Designing an antibody against a Streptomyces ANTAR domain

The binder covers a largely helical surface of an ANTAR domain-containing protein from Streptomyces, where nonpolar side chains lie beside a glycine-rich loop and scattered charges. All structures and binding outcomes here come from computation, not measurement.

Target: MNAADRPRRLQEATDIVAAVGGVSRERARAVLRAMSAHTHIKEQHVAELVVEWAVSGRLPADLHRELRHQLDTAPSTATAEPAPS

Starting antibody Fv: VH: QVQLQESGPGLVKPSETLSLTCTVSGYSISSRAIWGWIRQPPGKGLEWIGSIYTGGLAEYNPSLKTRVTISVDTSKNQFSLKLSSVTAADTAVYYCARQTPLNPSSDGRSQKVFDIWGQGTMVTVSS VL: QSALTQPPSASGSPGQSVTISCTGTSSDVGYYKYVSWYQQHPGKAPKLMIYEVSKRPSGVPDRFSGSKSGNTASLTVSGLQAEDEADYYCSSDLYFFATVFGGGTKLTVL

Backbone model:
């Protein structure tokens, strides 16, 4: 994998999260940032794992839990999505 | 324009594997859509079996998960259903359908709905 | 998997309104969950009538409307016509694209 594929991977991961979650690309991008922040995995590596997940069906458990959490919360105008009460 | 057509054997013996194929025309199966299987026993309601995004990411109904596999063949523009260890309870009309988010809602989420369906194919499980 | 509960039947006379309920839990119908509704005539594939609680796809008449309160979604068919006689199913997302259907309601036009 070369450096020229990294922006393409982030866009592809964004598209996957948007499709799977039924959310806008803007929100899918925020979900990826939250996944990175909350798991302490670099955003580019989160993107690579999401792209691989769409092919294999396998995603590390902490990323899977965070993705479910982020897509299961109500959207807001903030960059972080709190759970509704 | 977009059409889905189920195909496969209409009769399957108990304990064997039910195998169906959905052929998609007018739309690329590699596009940003999710492809689902739904069944309906005679005179009964709809039951979601499972759905697949691209070549590997699938979700299945928990009541069927141990017996079901959905896969995609992009070269033939098809996706398929395999249901193992069938019994008479698996007798149903089987539908394939496109599952897609329509317009985004005001809260930034869209429901993934079945907007295009095949005509359905009857599969009978009998000795 | 959670079940969505619908009455098995409903009826109304031509020109009247009928409402079909779909009751679930907070995890499938509640605050941030969406419900869709499908119409099925005998021998035909289902057709999407309502999505995201209350939105109509192009081509669905505005006499079909949807709403939600608490853990119950409702489909209302006003100005009832003979062609509205069909089975109606609610559906909700569980997570990602995992989906559940209600048991169905047979609507009879008297």
């Amino acid at each position: 994998m070369n450096a020229a594929d990294r922006p393409r991977r982030l866009q592809e991961a964004t598209d996957i999260v948007a499709a799977v979650g039924g959310v806008s690309r803007e929100r899918a991008r925020a979900v990826l940032r939250a996944m990175s922040a909350h798991t302490h995995i670099k955003e580019q590596h989160v993107a690579e794992l999401v792209v691989e997940w769409a092919v294999s069906g396998r995603l590390p458990a902490d990323l899977h839990r965070e993705l479910r959490h982020q897509l299961d919360t109500a959207p807001s105008t903030a960059t972080a999505e709190p759970a509704p009460s | 324009q977009v059409q889905l057509q189920e195909s496969g054997p209409g009769l399957v013996k108990p304990s064997e594997t039910l195998s169906l194929t959905c052929t998609v025309s007018g739309y690329s199966i590699s596009s940003r859509a999710i492809w689902g299987w739904i069944r309906q026993p005679p005179g009964k309601g709809l039951e979601w079996i499972g759905s697949i995004y691209t070549g590997g990411l699938a979700e299945y109904n928990p009541s069927l998960k141990t017996r079901v596999t959905i896969s995609v063949d992009t070269s033939k523009n098809q996706f398929s259903l395999k249901l193992s260890s069938v019994t008479a309870a698996d007798t149903a009309v089987y539908y394939c359908a496109r599952q897609t988010p329509l317009n985004p809602s005001s809260d930034g989420r869209s429901q993934k709905v079945f907007d295009i369906w095949g005509q359905g194919t009857m599969v009978t499980v009998s000795s | 998997q959670s079940a969505l509960t619908q009455p098995p039947s409903a009826s109304g006379s031509p020109g009247q309104s009928v409402t079909i309920s779909c009751t679930g839990t907070s995890s499938d119908v509640g605050y941030y969950k969406y419900v869709s509704w499908y119409q099925q005539h005998p021998g035909k594939a289902p057709k999407l009538m309502i999505y995201e609680v209350s939105k109509r796809p192009s081509g669905v008449p505005d006499r079909f409307s949807g709403s939600k309160s608490g853990n119950t979604a409702s489909l209302t068919v006003s100005g009832l016509q003979a062609e509205d006689e069909a089975d109606y199913y609610c559906s909700s997302d569980l997570y990602f694209f995992a989906t559940v259907f209600g048991g169905g309601t047979k609507l009879t036009v008297l």

Numbering runs sequentially along each chain. Antibody residues are marked heavy or light; all others belong to the target. Each mutant is built on and compared with the reference, the best design so far.

What happens with heavy Y53F + S110R? Heavy Tyr53, in CDR-H2, rests against Ile16, Ala19 and Ala54, while heavy Ser110, in CDR-H3, makes a backbone hydrogen bond with Gly22. Result: the mutant ranks about level. The phenylalanine meets Ala19, Val20 and Ala54, and the arginine keeps the backbone bond, suggesting that neither original hydroxyl is essential.

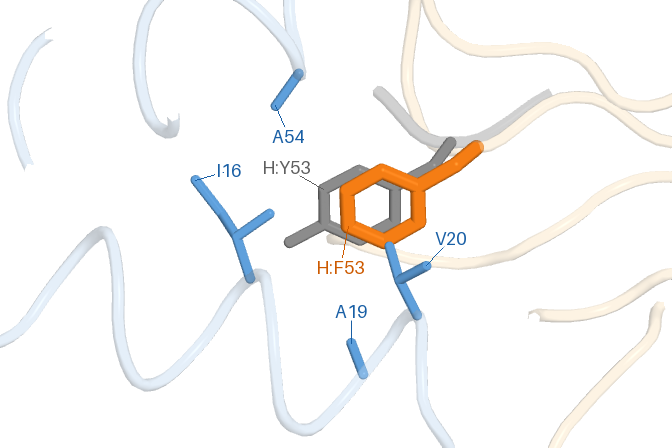
Heavy Y53F near Ile16, Ala19, Val20 and Ala54, with the old side chain gray, the new one orange and target residues blue. Only one of the repeated predictions is pictured each time, with dashes for its possible hydrogen bonds; the text counts only contacts that most of the models share.

How does heavy R32Y + D107E fare? Heavy Arg32, in CDR-H1, touches Asp15 but lies near the like-charged Arg25; heavy Asp107 grazes Pro75. Result: the prediction hardly moves. The new side chains only brush Asp15 and Pro75, and any relief from repulsion may be offset by weaker contact with Asp15.

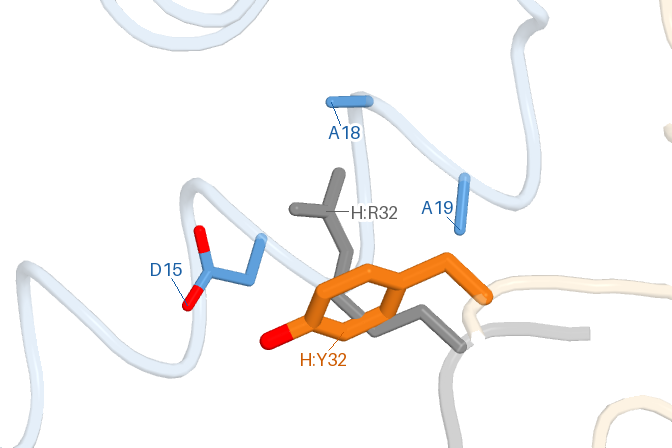
Heavy R32Y near Asp15, Ala18 and Ala19.

What about heavy L57Y + D107W? Heavy Leu57, in CDR-H2, lies against Trp53 and Ala54, bonding to the latter's backbone; heavy Asp107 is peripheral. Result: this pair ranks worse. No reliable binding arrangement emerges, so crowding by either ring is only a guess.

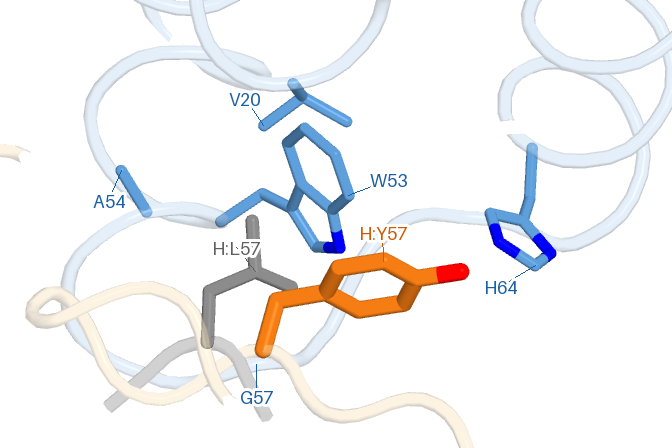
Heavy L57Y near Val20, Trp53 and Ala54.

Where does heavy R32G + G56W land? Heavy Arg32 meets Asp15, and heavy Gly56 skims the stretch from Ala54 to Gly57. Result: it comes out behind, with its placement uncertain. Tryptophan may be too large here, or the arginine may be missed.

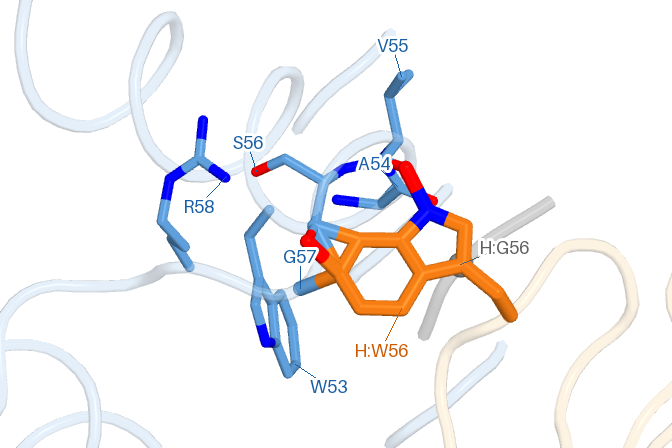
Heavy G56W beside target residues Trp53 to Arg58.

What does heavy Y53V + R109Y do? Heavy Tyr53 covers Ile16, Ala19 and Ala54; heavy Arg109 touches Pro75, close to the like-charged Arg27. Result: the swaps are expected to hurt, and the complex cannot be modelled with confidence. Valine may be too short to replace the ring.

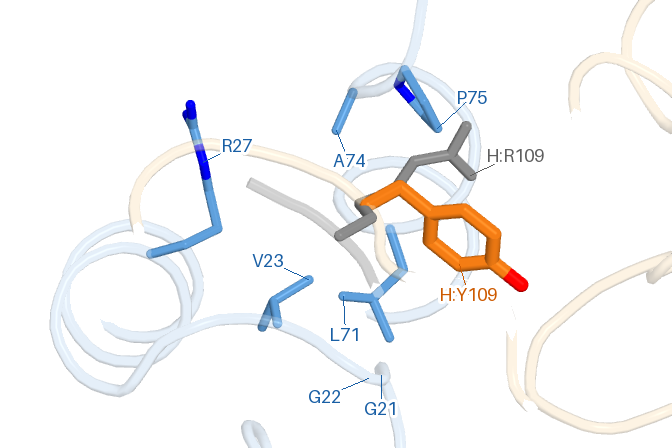
Heavy R109Y near Val23, Arg27 and Pro75.

And heavy T54I + L57F? Heavy Thr54 just reaches Ala54, which heavy Leu57 contacts along with Trp53. Result: the mutant ranks worse and has no dependable docking. A ring at heavy 57 has again accompanied a setback, though never as the only swap.

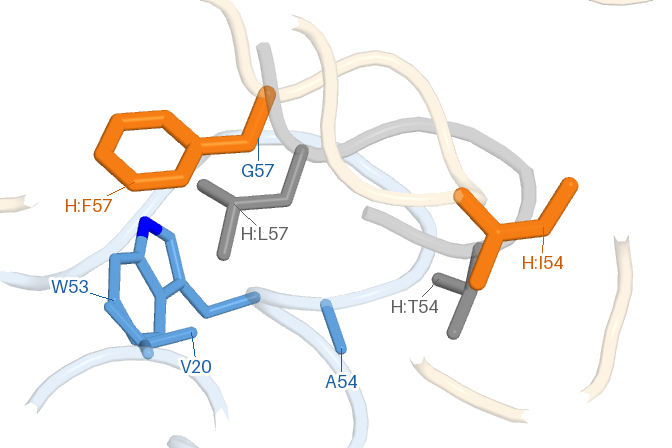
Heavy T54I + L57F near Val20, Trp53 and Ala54.

What follows from heavy G56A + L57I? Heavy Gly56 skims Ala54 to Gly57, and heavy Leu57 sits against Trp53 and Ala54. Result: the mutant ranks far better and becomes the reference. The antibody shifts. The alanine's methyl meets Val55, while the isoleucine adds Val20 to Trp53 and Ala54, despite losing the backbone bond. Heavy Tyr53 trades Ala54 for Val20, and heavy Arg32 moves clear of Arg25. A snugger nonpolar fit probably explains the gain, which belongs to the pair.

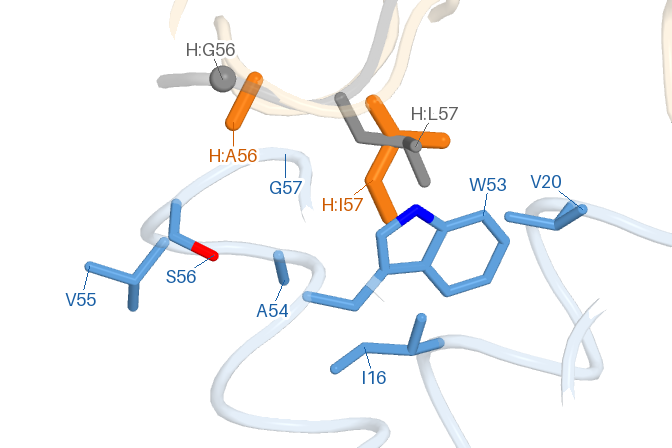
Heavy G56A + L57I near Val20, Trp53, Ala54 and Val55.

How does heavy R109N + S110N compare? Heavy Arg109 now brushes Gly22 and Val23, and heavy Ser110 bonds to the Gly22 backbone. Result: it falls behind in the prediction. Both asparagines make only glancing contact and the bond disappears, perhaps loosening the hold on this loop.

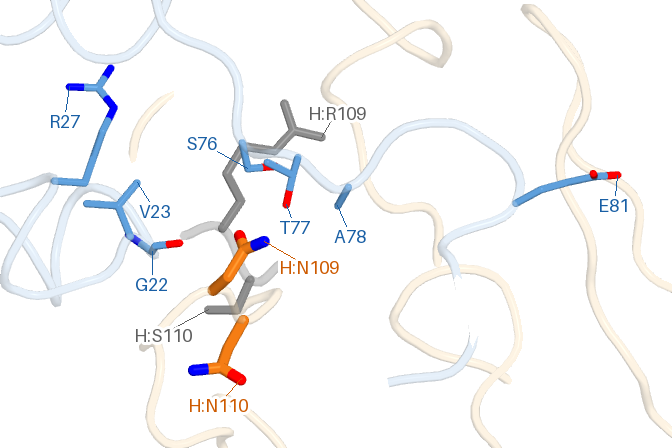
Heavy R109N + S110N near Gly22, Val23 and Ser76.

What comes of heavy I57M + light Y31W? Heavy Ile57 contacts Val20, Trp53 and Ala54; light Tyr31, in CDR-L1, has no consistent partner. Result: the mutant ranks far worse, without a trustworthy placement. Flexible methionine may fill the site less well than branched isoleucine, although the tryptophan could also be responsible.

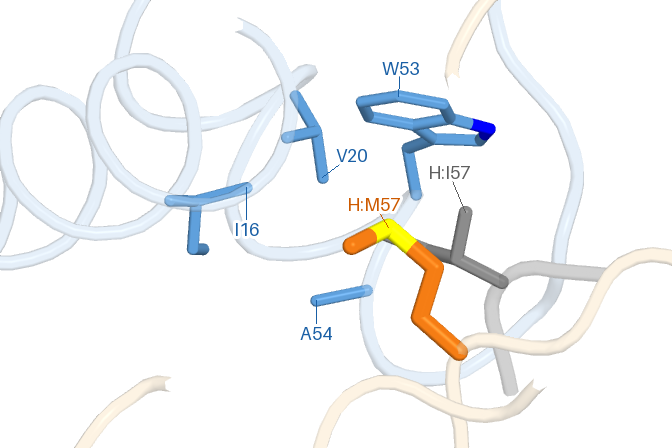
Heavy I57M near Val20, Trp53 and Ala54.

What about light Y32T + L94I? Light Tyr32 leans on Ala74 and Pro75, and light Leu94, in CDR-L3, grazes Asp72. Result: the ranking is essentially unchanged. Both replacements merely brush Asp72, so the ring's contacts seem dispensable.

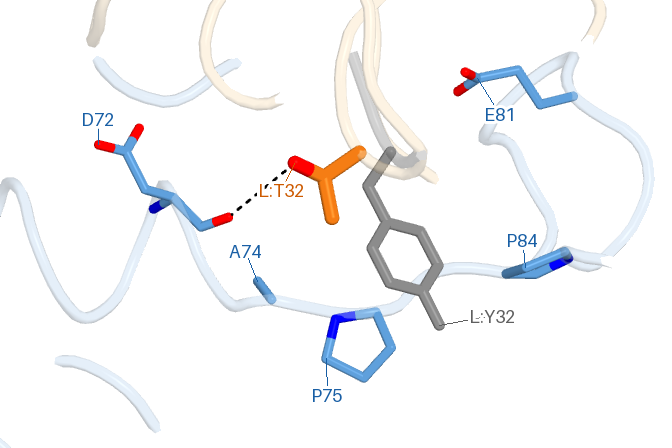
Light Y32T near Asp72, Ala74 and Pro75.

Where does heavy Y53K + light F96I fall? Heavy Tyr53 covers Ala19 and Val20. Light Phe96, in CDR-L3, nestles among Val20, Trp53, His64, Leu67, Arg68 and Leu71. Result: it comes out far behind, and no convincing complex is predicted. Putting charge on a nonpolar patch and shrinking a pocket-filling residue could each be costly.

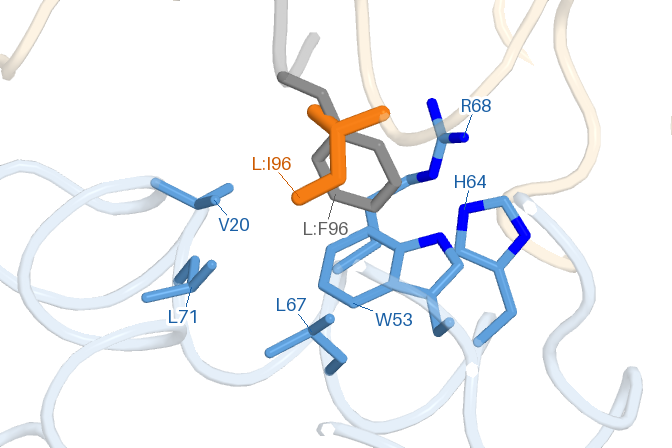
Light F96I among Val20, Trp53, His64, Leu67, Arg68 and Leu71.

What does heavy A56W + D107R bring? Heavy Ala56 touches Val55, while heavy Asp107 has no lasting contact. Result: the pair is expected to hurt. The tryptophan spreads over Ala54, Val55 and Ser56, the arginine grazes Thr77, and heavy Arg109 gains Val23. These added contacts do not explain the decline.

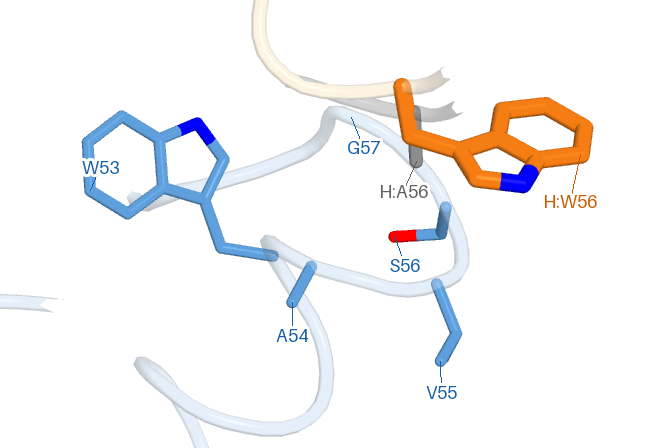
Heavy A56W near Ala54, Val55 and Ser56.

How does light Y31F + F97M do? Light Tyr31 makes no regular contact, and light Phe97 presses against Val20. Result: this mutant ranks worse. Light 31 stays unengaged and the methionine scarcely reaches Val20. Light Phe96 loses Trp53, and light Lys33 loses its salt bridge to Asp72, suggesting a looser light chain.

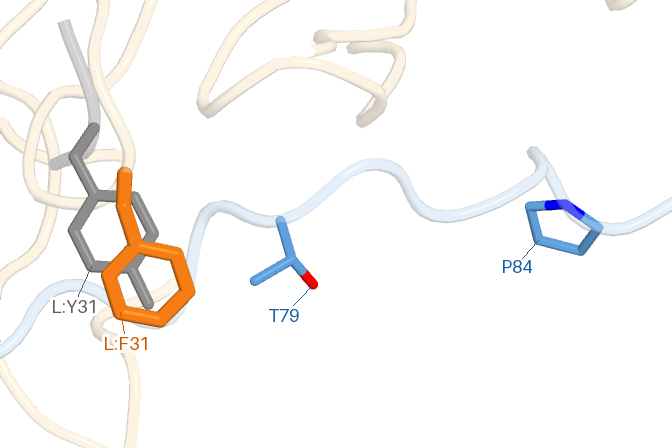
Light Y31F with Thr79 and Pro84.

And heavy S110N + light Y31F? The serine bonds to the Gly22 backbone; the tyrosine is unengaged. Result: the prediction puts it behind. The Gly22 bond survives and heavy Lys112 gains one to Gly21, but heavy Thr54 loses its bond to Ala54 and the Asp72 salt bridge breaks. Both Y31F mutants lose that bridge, hinting at an indirect role for the tyrosine.

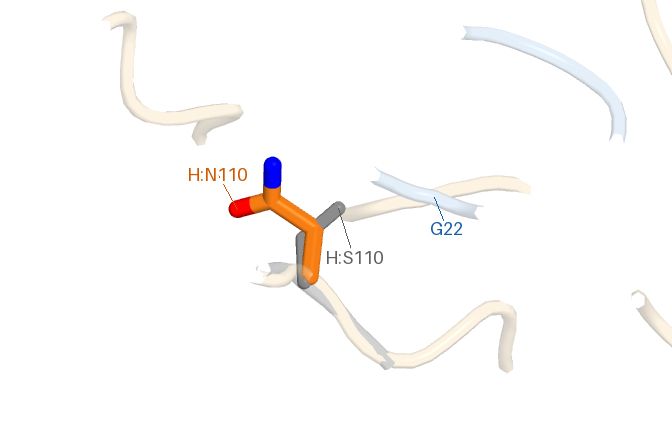
Heavy S110N beside Gly22.

What happens with heavy I34W + light Y95E? Heavy Ile34, in CDR-H1, brushes Ala19, and light Tyr95 lies along Arg68. Result: the mutant ranks far worse, and its docking is unresolved. Glutamate might pair with Arg68, but it gives up the ring's broad surface and brings negative charge near Asp72. The tryptophan may also crowd the interface.

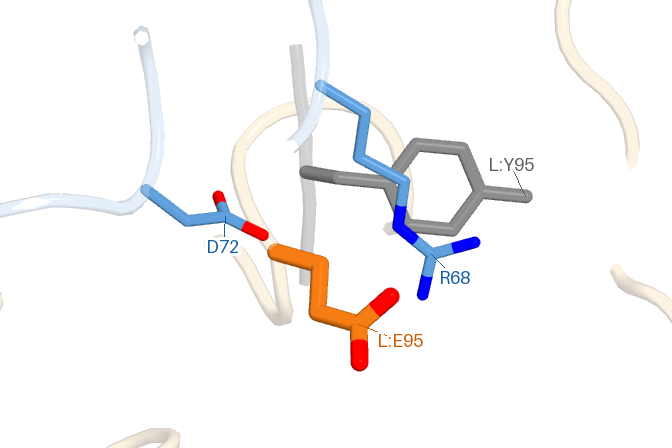
Light Y95E, laid onto the reference's pose, near Arg68 and Asp72.

What about light Y32G + F96V? Light Tyr32 meets Ala74 and Pro75; light Phe96 occupies the pocket between Val20 and Leu71. Result: these swaps are expected to hurt. The valine retains only Val20, and the Asp72 salt bridge goes. New contacts, including the glycine's backbone bond to Glu81, apparently cannot make up for the emptied pocket.

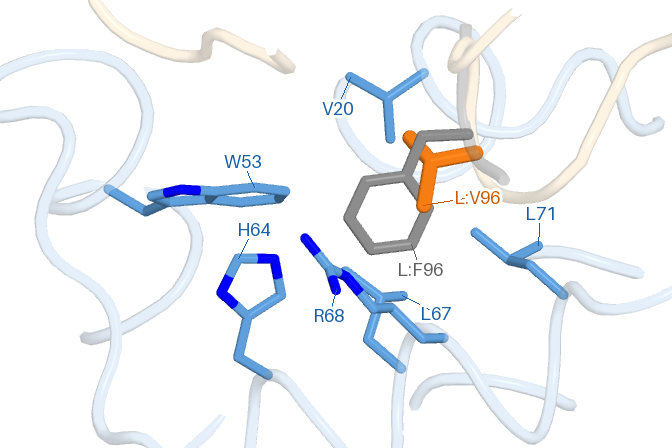
Light F96V among Val20, Trp53, His64, Leu67, Arg68 and Leu71.

How does heavy P101R + G108E fare? In CDR-H3, heavy Pro101 has no persistent contact, and heavy Gly108 makes a backbone bond with Ser24. Result: the mutant comes out ahead and becomes the reference. The antibody shifts, and the arginine touches Gly22 while bonding to the backbones of Ala18 and Val23. The glutamate keeps the Ser24 bond, meets Pro75 and forms a salt bridge with Arg27. Heavy Lys112 also bonds to Gly21. Better polar pairing is the likely cause, though the swaps' shares cannot be separated.

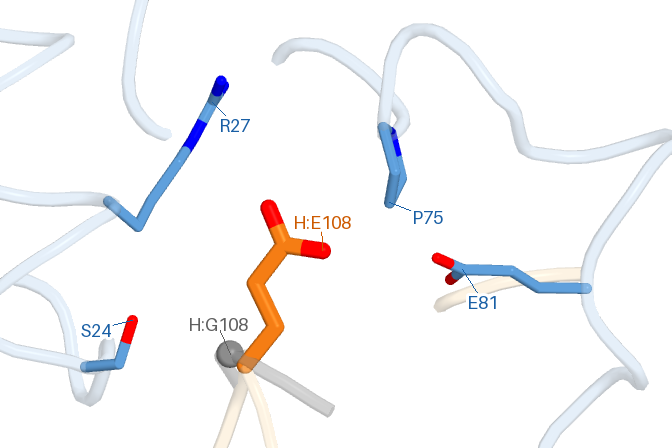
Heavy G108E near Ser24, Arg27 and Pro75.

This design, carrying heavy G56A + L57I + P101R + G108E, is the best overall. It ranks far better than the start, with a confidently predicted interface.

Final sequence: VH: QVQLQESGPGLVKPSETLSLTCTVSGYSISSRAIWGWIRQPPGKGLEWIGSIYTGAIAEYNPSLKTRVTISVDTSKNQFSLKLSSVTAADTAVYYCARQTRLNPSSDERSQKVFDIWGQGTMVTVSS VL: QSALTQPPSASGSPGQSVTISCTGTSSDVGYYKYVSWYQQHPGKAPKLMIYEVSKRPSGVPDRFSGSKSGNTASLTVSGLQAEDEADYYCSSDLYFFATVFGGGTKLTVL

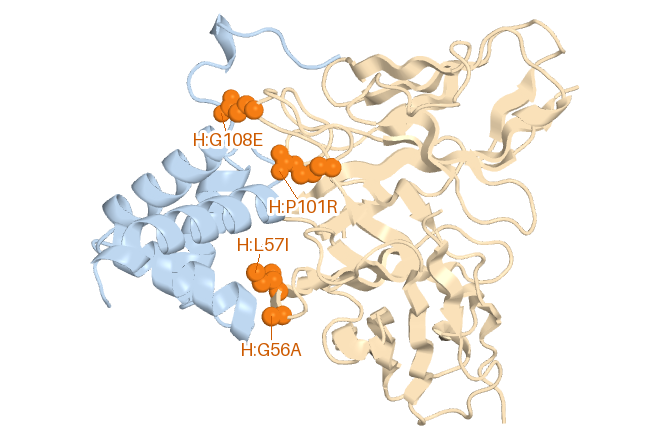
The final complex, with the target pale blue, the binder pale orange and side chains that differ from the start as orange spheres.

What does this target want from a binder? The predictions favor close nonpolar packing around Val20 and Trp53: aromatic rings at heavy 53 and light 96 and 97, small alanine at heavy 56 and branched isoleucine at heavy 57. Around that core they favor polar partners, with heavy Arg101, Ser110 and Lys112 bonding to the backbone between Ala18 and Val23. Opposite charges complete the modelled interface: heavy Glu108 with Arg27, heavy Arg32 with Asp15 and light Lys33 with Asp72. Light Tyr95 covers Arg68.

The predictions disfavor tryptophan at heavy 56, rings or methionine at heavy 57, asparagine at heavy 110, replacing light Tyr31, and trading the core aromatics for smaller or charged residues. Because every swap came with a partner, these preferences for individual positions remain inferences.